Reshaping a minibinder against TsaE

The surface this binder covers is an exposed strand at the N-terminus of its target, together with the neighboring helix and a loop and strand near the C-terminus. The target is the tRNA threonylcarbamoyladenosine biosynthesis protein TsaE from Gemmatimonadota, and the binder has 79 residues. All structures and binding effects here come from computer modelling rather than measurement.

Target sequence: MISLLDEAGLAGRALEFGRTLASGDVVWLEGELGAGKTTFVKALVQGLGVTTPATSPTYGLVHHYDAPGGPVYHVDCFRLRTPEEARDLDWETLCTGAALLIEWPERAGAWAPRASRRVLLAHTANPDVRRVEFV

Starting binder: DKKYAKALKDELRRLAKLVDNKLSDEELKEFVDEIDKNGSLSIELTSKDGKYTLTITIVRKIKGGTTTYDIEADLRKNQ

Predicted complex (target, then binder):
């Protein structure tokens, strides 16, 4: 399904999407820089019941949210120079939380766990309108 | 809504390309006008060789002053 929406609509859809996630879900969040991934993650974790800011448990690429269903891990692979830099992450532990969110999963190569849910964000011709696709 | 019109047309063009269908500017305007008037659109586009049919459904949703267009497309092989 594809949706065309503004920033508020994107946040609302992300909140609804977060409510559908279950333990063991791995979300690949794909899209170009500035396409709304930060807005999406912020609202998604609220849908999982997160009420406090993220904490960063390691090296600044892994963010941790406390949710009623368990920890939510958010891995941002944007700054990875090679997939091998993702090798040392404890992916097994990250997959045990209430959800695992991975931005820029392609930069982690084969080390990133396979997605159970994929979300593609894109710009449109109107800077106020975003395209979101749930794959 | 004029804010979404170009994005809707661009998406309809992208989807029509899946069946090698070049929608005219006039057809695109008519489709967007129908969405604006009725809040929805349901169309079928068949490939030139008749092998594929694409069903496109667009629904406008308005909630709390926020407008969203949900677009579903189903591509099937005709036999």
């Amino acid at each position: 399904m594809i949706s065309l929406l503004d920033e508020a609509g994107l946040a609302g859809r992300a909140l609804e999407f977060g409510r559908t996630l279950a333990s063991g879900d791995v979300v690949w969040l794909e899209g170009e820089l500035g396409a709304g991934k930060t807005t999406f993650v912020k609202a998604l974790v609220q849908g999982l019941g997160v009420t406090t800011p993220a904490t960063s448990p390691t090296y600044g690429l892994v963010h941790h949210y406390d949710a009623p269903g368990g920890p939510v891990y958010h891995v941002d692979c944007f700054r990875l120079r090679t997939p091998e830099e993702a090798r040392d992450l404890d992916w097994e532990t990250l997959c045990t939380g209430a959800a695992l969110l991975i931005e820029w999963p392609e930069r982690a190569g084969a080390w990133a766990p396979r997605a159970s849910r994929r979300v593609l964000l894109a710009h449109t011709a109107n800077p106020d309108v975003r395209r979101v696709e749930f794959v | 809504d004029k804010k979404y019109a170009k994005a809707l047309k661009d998406e309809l063009r992208r989807l029509a390309k899946l069946v090698d269908n070049k929608l005219s500017d006039e057809e695109l305007k008519e489709f967007v006008d129908e969405i604006d008037k009725n809040g929805s659109l349901s169309i079928e586009l068949t490939s030139k060789d008749g092998k594929y049919t694409l069903t496109i459904t667009i629904v406008r949703k308005i909630k709390g002053g926020t407008t969203t267009y949900d677009i579903e497309a189903d591509l099937r092989k005709n036999q």

The binder's third strand pairs with the backbone of target Ile2 and Leu4. Its first helix covers their side chains and reaches the target loop around Asn126. Each step makes swaps in the current lead, the best binder so far, and is compared with it.

What do Y4N+A7F+R14K do in the first helix?

Result: They are predicted to diminish binding sharply. In the current lead, Tyr4 rests on target Leu4, Leu5 and Val129, Ala7 meets target Thr124, and Arg14 sits near the like charge of target Arg131. The variant cannot be placed reliably, so lost aromatic packing and crowding by phenylalanine are only possible causes.

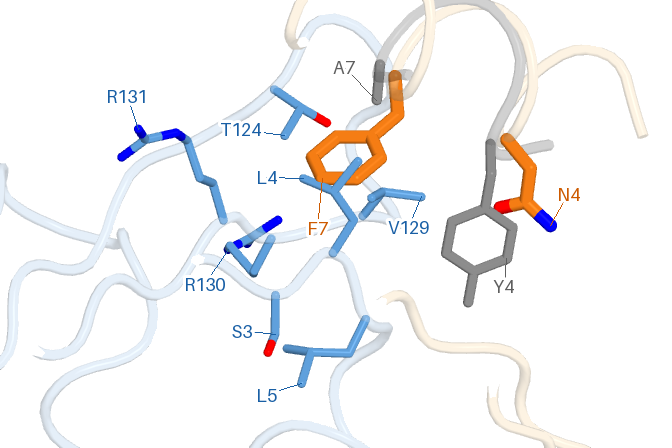
Y4N and A7F overlaid on the earlier pose near target Leu4, Leu5, Thr124 and Val129, with old side chains gray, new ones orange and target residues blue. Throughout, dashed lines are the polar contacts of just the one model drawn; the text follows the consensus of the predictions, so the two can differ.

How does K3T+K6Y fare, early in that helix?

Result: It comes out behind in the prediction. Binder Thr3 keeps the backbone hydrogen bond to target Asn126 but loses lysine's salt bridge to Asp6 and its packing on Val129. Binder Tyr6 gives up the contact with target Ala125. Either swap could account for the drop.

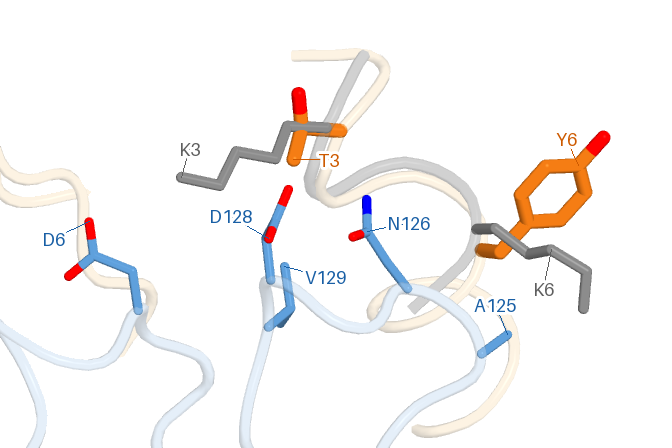
K3T and K6Y beside target Asp6, Ala125, Asn126 and Val129.

What about L8P+K63R+Y69F, across the helix and two strands?

Result: This is a much poorer predicted binder, with no dependable placement. Binder Leu8 normally covers target Leu4, Tyr69 bonds to that residue's backbone, and Lys63 grazes target Glu16. Phenylalanine can make the same backbone bond, so suspicion falls on proline, which tends to break helices.

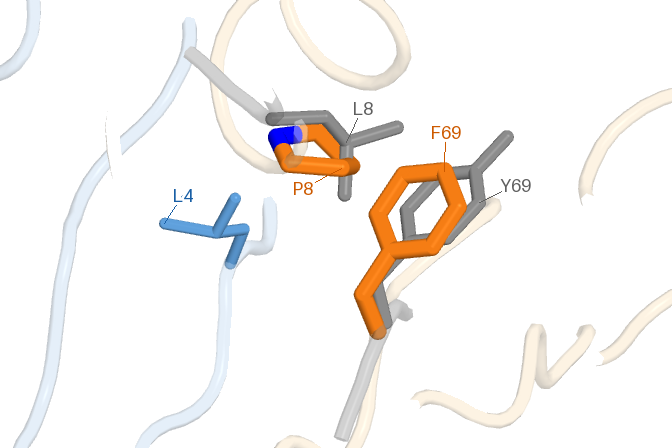
Y69F and L8P overlaid on the earlier pose beside target Leu4.

What happens with K6P+K63N+I71T?

Result: The combination is computed to be unfavorable. In the third strand, binder Thr71 keeps its backbone bond to target Ile2 but loses isoleucine's packing on Ile2 and Leu4, suggesting that strand pairing needs hydrophobic support. Binder Pro6 only brushes target Ala125, Asn63 has no lasting contact, and Glu72 leaves target Met1.

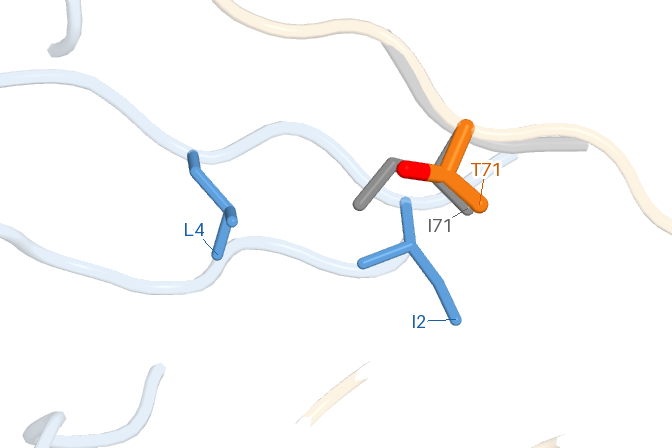
I71T next to target Ile2 and Leu4.

How do the third-strand neighbors D70N+I71H perform?

Result: They are predicted to impair binding severely, and no reliable complex emerges. Binder Asp70 ordinarily touches target Met1, hydrogen-bonds to Ser3 and forms a salt bridge with Arg13. Asparagine lacks its charge, while histidine brings a polar ring to the spot facing target Ile2 and Leu4. Both plausibly hurt.

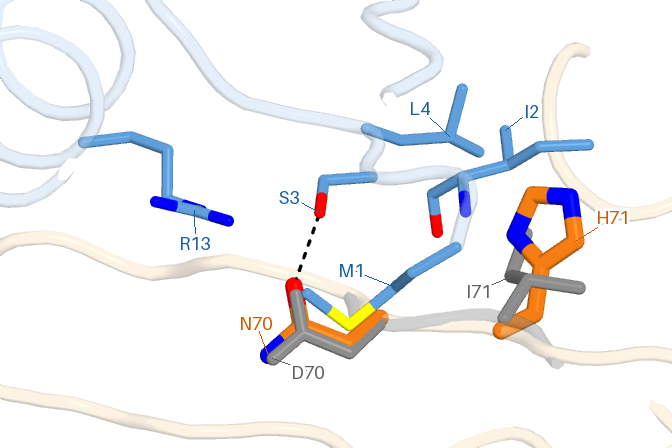
D70N and I71H with target Met1, Ile2, Ser3, Leu4 and Arg13.

What comes of two arginines, K6R+Y69R?

Result: The pair falls far behind in the prediction. In the current lead, Lys6 lies against target Ala125 and Tyr69 pairs with target Leu4 through the backbone. Arginine could in principle do both jobs, and the variant's position is uncertain, so the contacts leave this loss unexplained.

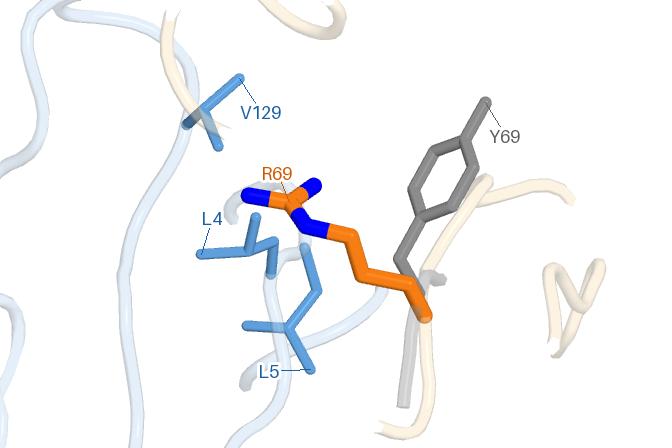
Y69R overlaid on the earlier pose near target Leu4, Leu5 and Val129.

Where does the helix pair K3R+L8N land?

Result: It is computed to be strongly unfavorable. Binder Arg3 preserves the links to target Asp6 and Asn126, though it loses Val129. Binder Asn8 hardly reaches target Leu4, which leucine covered. A polar amide facing that hydrophobic side chain seems the likelier problem.

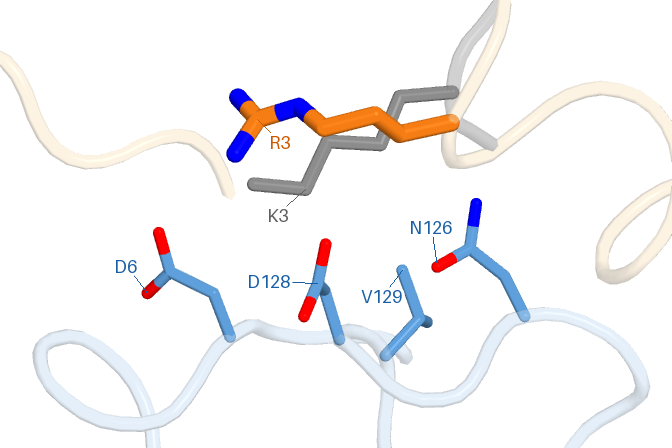
K3R among target Asp6, Asn126, Asp128 and Val129.

What if two binder glutamates change, in E11H+E72D?

Result: Binding is predicted to diminish greatly. From the helix, Glu11 lies on target Ile2 and forms a salt bridge with Arg131, while Glu72 on the strand meets target Met1. Histidine lacks the negative charge and aspartate has less reach, but without a trustworthy pose these explanations stay tentative.

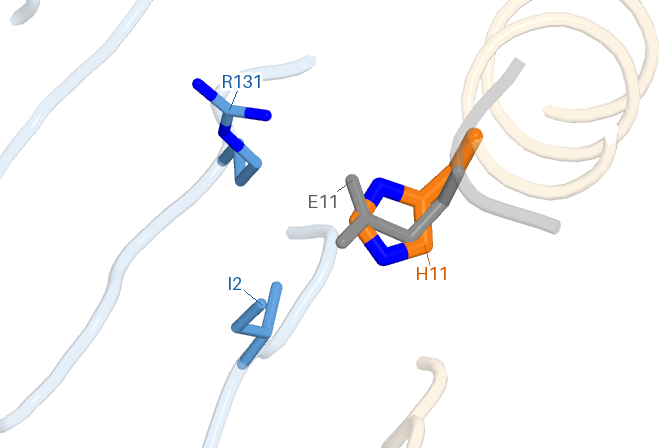
E11H beside target Ile2 and Arg131.

How does the helix take L8F+D10L+E11N?

Result: The variant is a far poorer predicted binder and finds no convincing fit. Binder Asp10 only skims target Ala125 to begin with. More probable causes are the loss of Glu11's charge opposite target Arg131 and the larger ring over target Leu4.

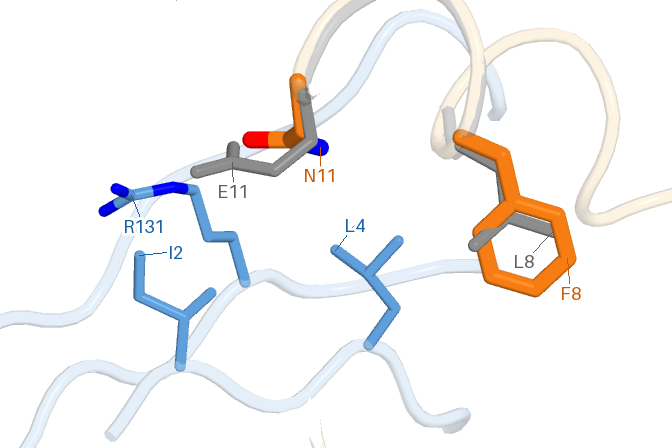
E11N and L8F overlaid on the earlier pose near target Ile2, Leu4 and Arg131.

What is the effect of K3Q+K63M+Y69H?

Result: These swaps are predicted to impair binding heavily. Binder Gln3 and His69 retain the backbone bonds to target Asn126 and Leu4, and Met63 loses only a faint touch on target Glu16. The clearest loss is binder Lys3's hold on target Asp6 and Val129, which suggests its long, positive side chain matters.

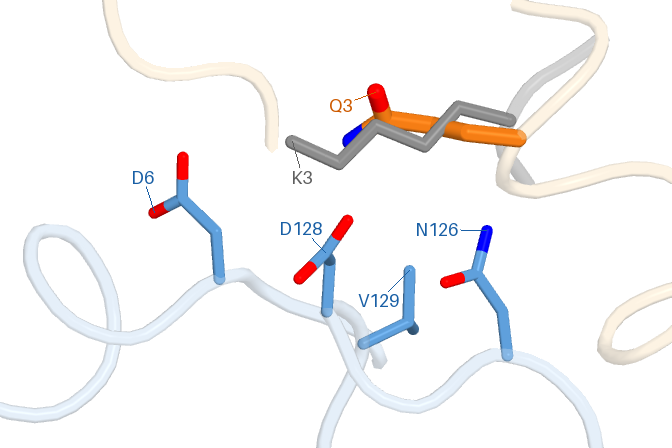
K3Q with target Asp6, Asn126, Asp128 and Val129.

What follows from A7V+Y52S, in the helix and second strand?

Result: This step is predicted to boost binding, and it becomes the current lead. Where binder Ala7 met only target Thr124, Val7 also reaches Leu4, Asn126 and Val129. Binder Glu11 gains packing on target Arg131, while Tyr4 loses target Leu5. Ser52 makes no stable contact, so valine filling a small hollow is the likely reason, although the swaps are not tested separately.

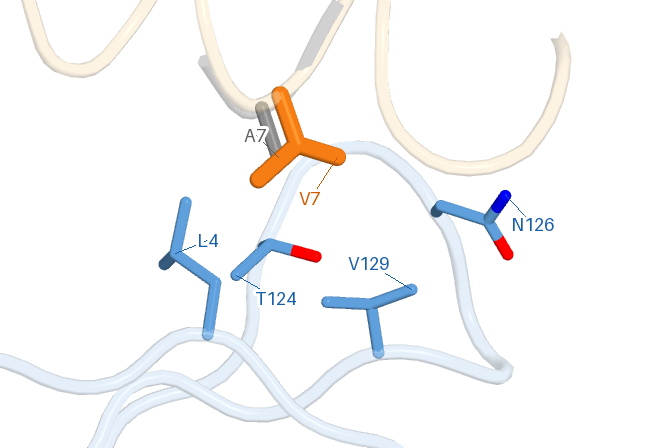
A7V among target Leu4, Thr124, Asn126 and Val129.

How do two strand histidines, S42H+Y69H, compare?

Result: Predicted binding is essentially unchanged, and the current lead stays. Binder position 42 remains off the interface, and Tyr4 regains target Leu5. His69 keeps the bond to target Leu4, which uses backbone atoms that histidine and tyrosine share.

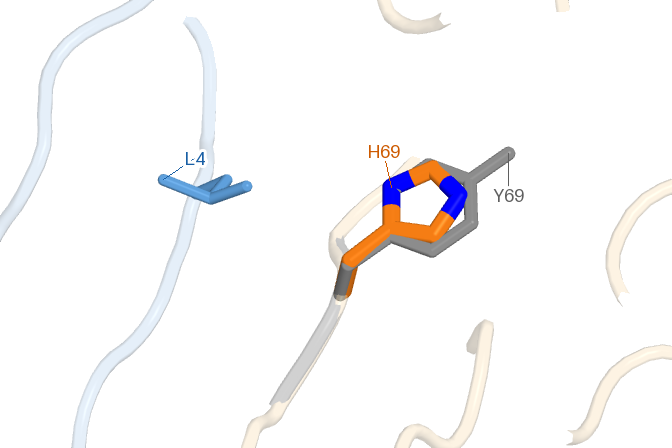
Y69H beside target Leu4.

What does R14W+D70Y+E72M bring?

Result: It comes out far behind in the prediction. Binder Trp14 removes a positive charge near target Arg131, and Tyr70 and Met72 both still touch target Met1. However, Asp70's hydrogen bond to target Ser3 and salt bridge to Arg13 are gone, probably outweighing any relief from repulsion.

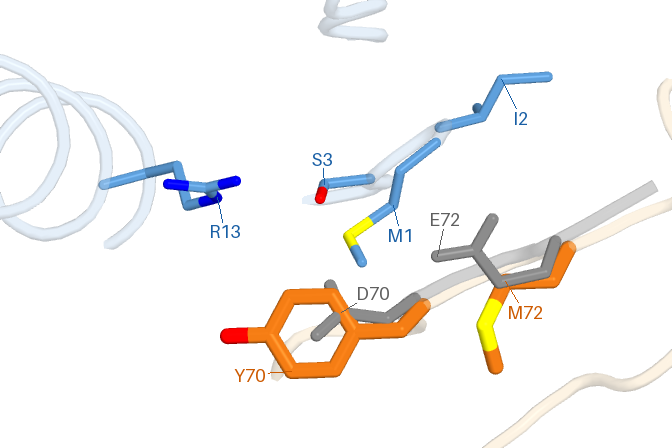
D70Y and E72M near target Met1, Ile2, Ser3 and Arg13.

And T53I+Y69H, in the second and third strands?

Result: The prediction is about level, so neither swap is kept. Binder position 53 has no persistent target contact with either side chain. Once again, His69 maintains the pairing with target Leu4 and Tyr4 picks up target Leu5.

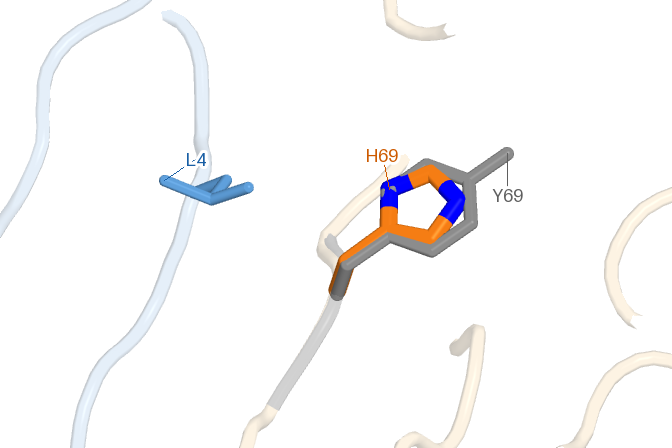
Y69H with target Leu4.

How does the helix respond to V7H+R14K+L15S?

Result: The set is computed to be highly unfavorable, and its placement is unresolved. Histidine may be too large for the hollow that binder Val7 occupies. Binder Lys14 keeps the positive charge, and Leu15 only grazes target Ile2, though serine there could weaken the helix.

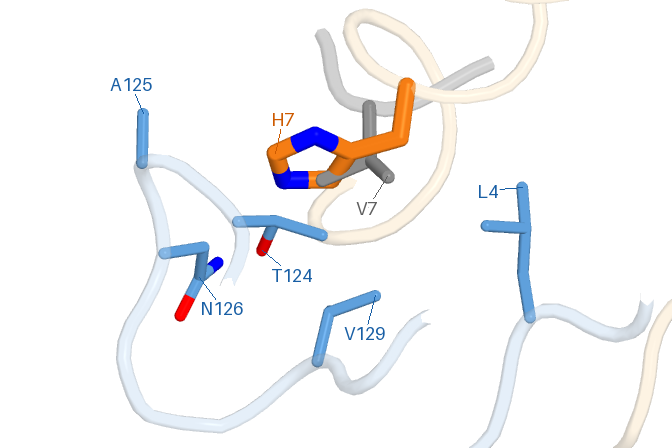
V7H amid target Leu4, Thr124, Asn126 and Val129.

What do the helix swaps L8F+R14K change?

Result: They make a poorer predicted binder. Binder Phe8 still lies on target Leu4, which Glu11 now touches too, and Lys14 still faces the like charge of target Arg131. The contacts offer no clear cause, though the ring may fit less well than leucine.

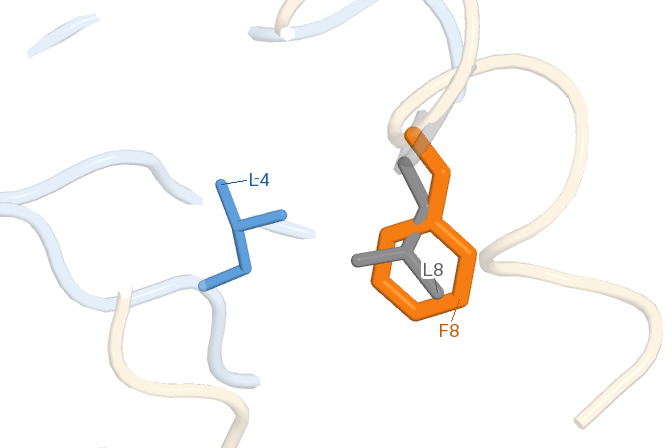
L8F against target Leu4.

Where does Y4F+E11Y+R14L leave the design?

Result: It trails far behind in the prediction. Binder Phe4 adds target Leu5, Leu14 removes the like charge, and Tyr11 lies against target Ile2 and Arg131. Elsewhere, packing on target Asp6 and Ala8 appears as that on Ala125 goes. The added contacts apparently cannot replace binder Glu11's lost salt bridge to target Arg131.

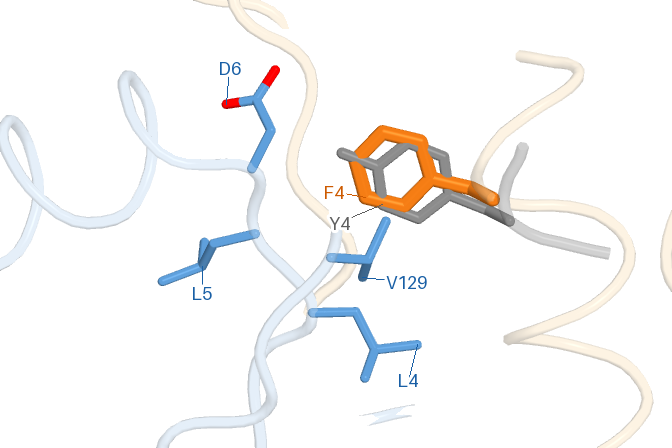
Y4F near target Leu4, Leu5, Asp6 and Val129.

What happens with S40T+A73P+Q79N?

Result: The trio is predicted to improve binding and becomes the current lead. In the third strand, binder Pro73 settles against target Ile2, where alanine had no lasting contact. Thr40 in the first strand and Asn79 at the tail stay off the interface. Proline's nonpolar ring is thus the likeliest contributor, though no variant isolates it.

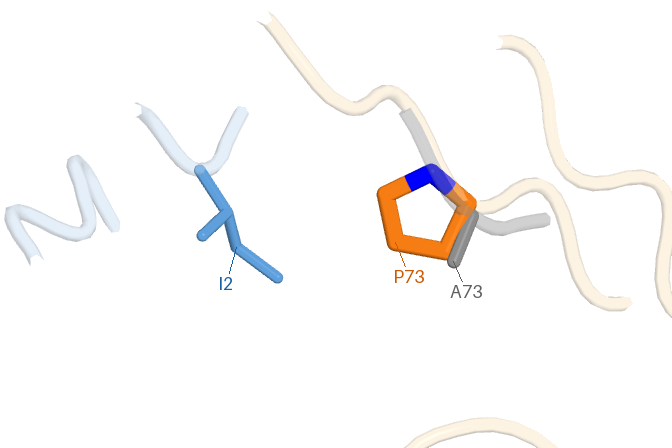
A73P beside target Ile2.

How does L23P+T68S+Y69H fare, in a loop and the third strand?

Result: It is computed to be roughly neutral and is not carried forward. Binder Pro23, like the leucine before it, does not engage the target. Ser68 keeps threonine's contact with target Leu5, and His69 preserves the backbone bond to target Leu4.

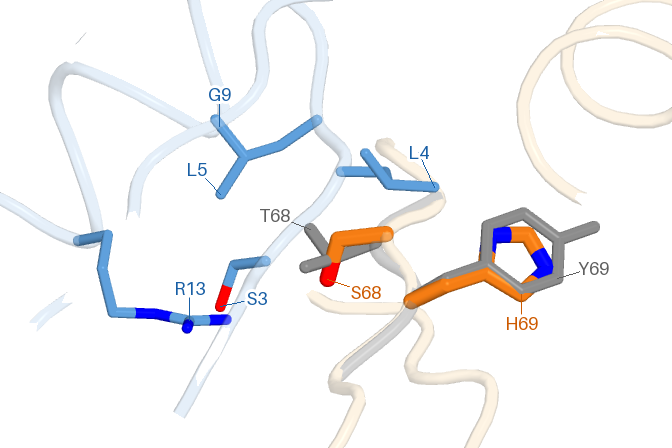
T68S and Y69H near target Ser3, Leu4, Leu5, Gly9 and Arg13.

The best design overall carries A7V+Y52S and S40T+A73P+Q79N, and it is a far better predicted binder than the start.

Final binder: DKKYAKVLKDELRRLAKLVDNKLSDEELKEFVDEIDKNGTLSIELTSKDGKSTLTITIVRKIKGGTTTYDIEPDLRKNN

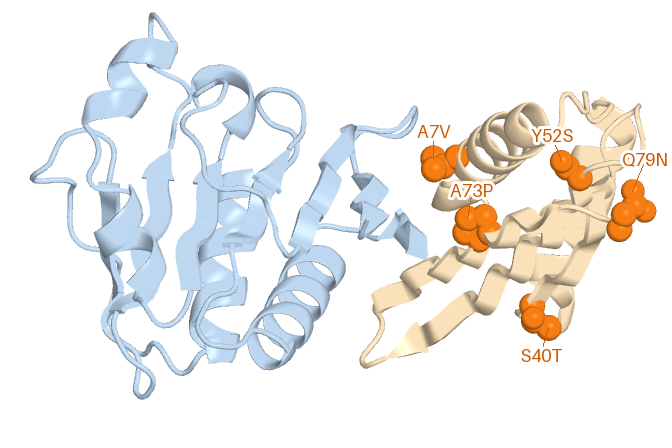
The final complex, with the target pale blue, the binder pale orange and side chains that differ from the start as orange spheres.

For this target, the predictions favor a binder strand paired with the backbone of target Ile2 and Leu4, with closely fitting nonpolar groups over the surrounding patch. Binder Tyr4, Leu8 and Ile71 supply that cover, joined by the compact Val7 and Pro73. Around it, they favor three charge pairs: binder Lys3 with target Asp6, binder Glu11 with target Arg131, and binder Asp70 with target Arg13.

Because the swaps come in groups, advice on single positions is an inference. The predictions argue against removing those charges, putting large rings at binder positions 7 or 8, placing polar residues at 8 or 71, or adding proline to the first helix. Binder position 68 appears to accept serine and position 69 histidine, while arginine at 69 remains suspect. Removing the charge of binder Arg14 looks attractive, but it yields no predicted gain when a salt bridge is given up alongside it.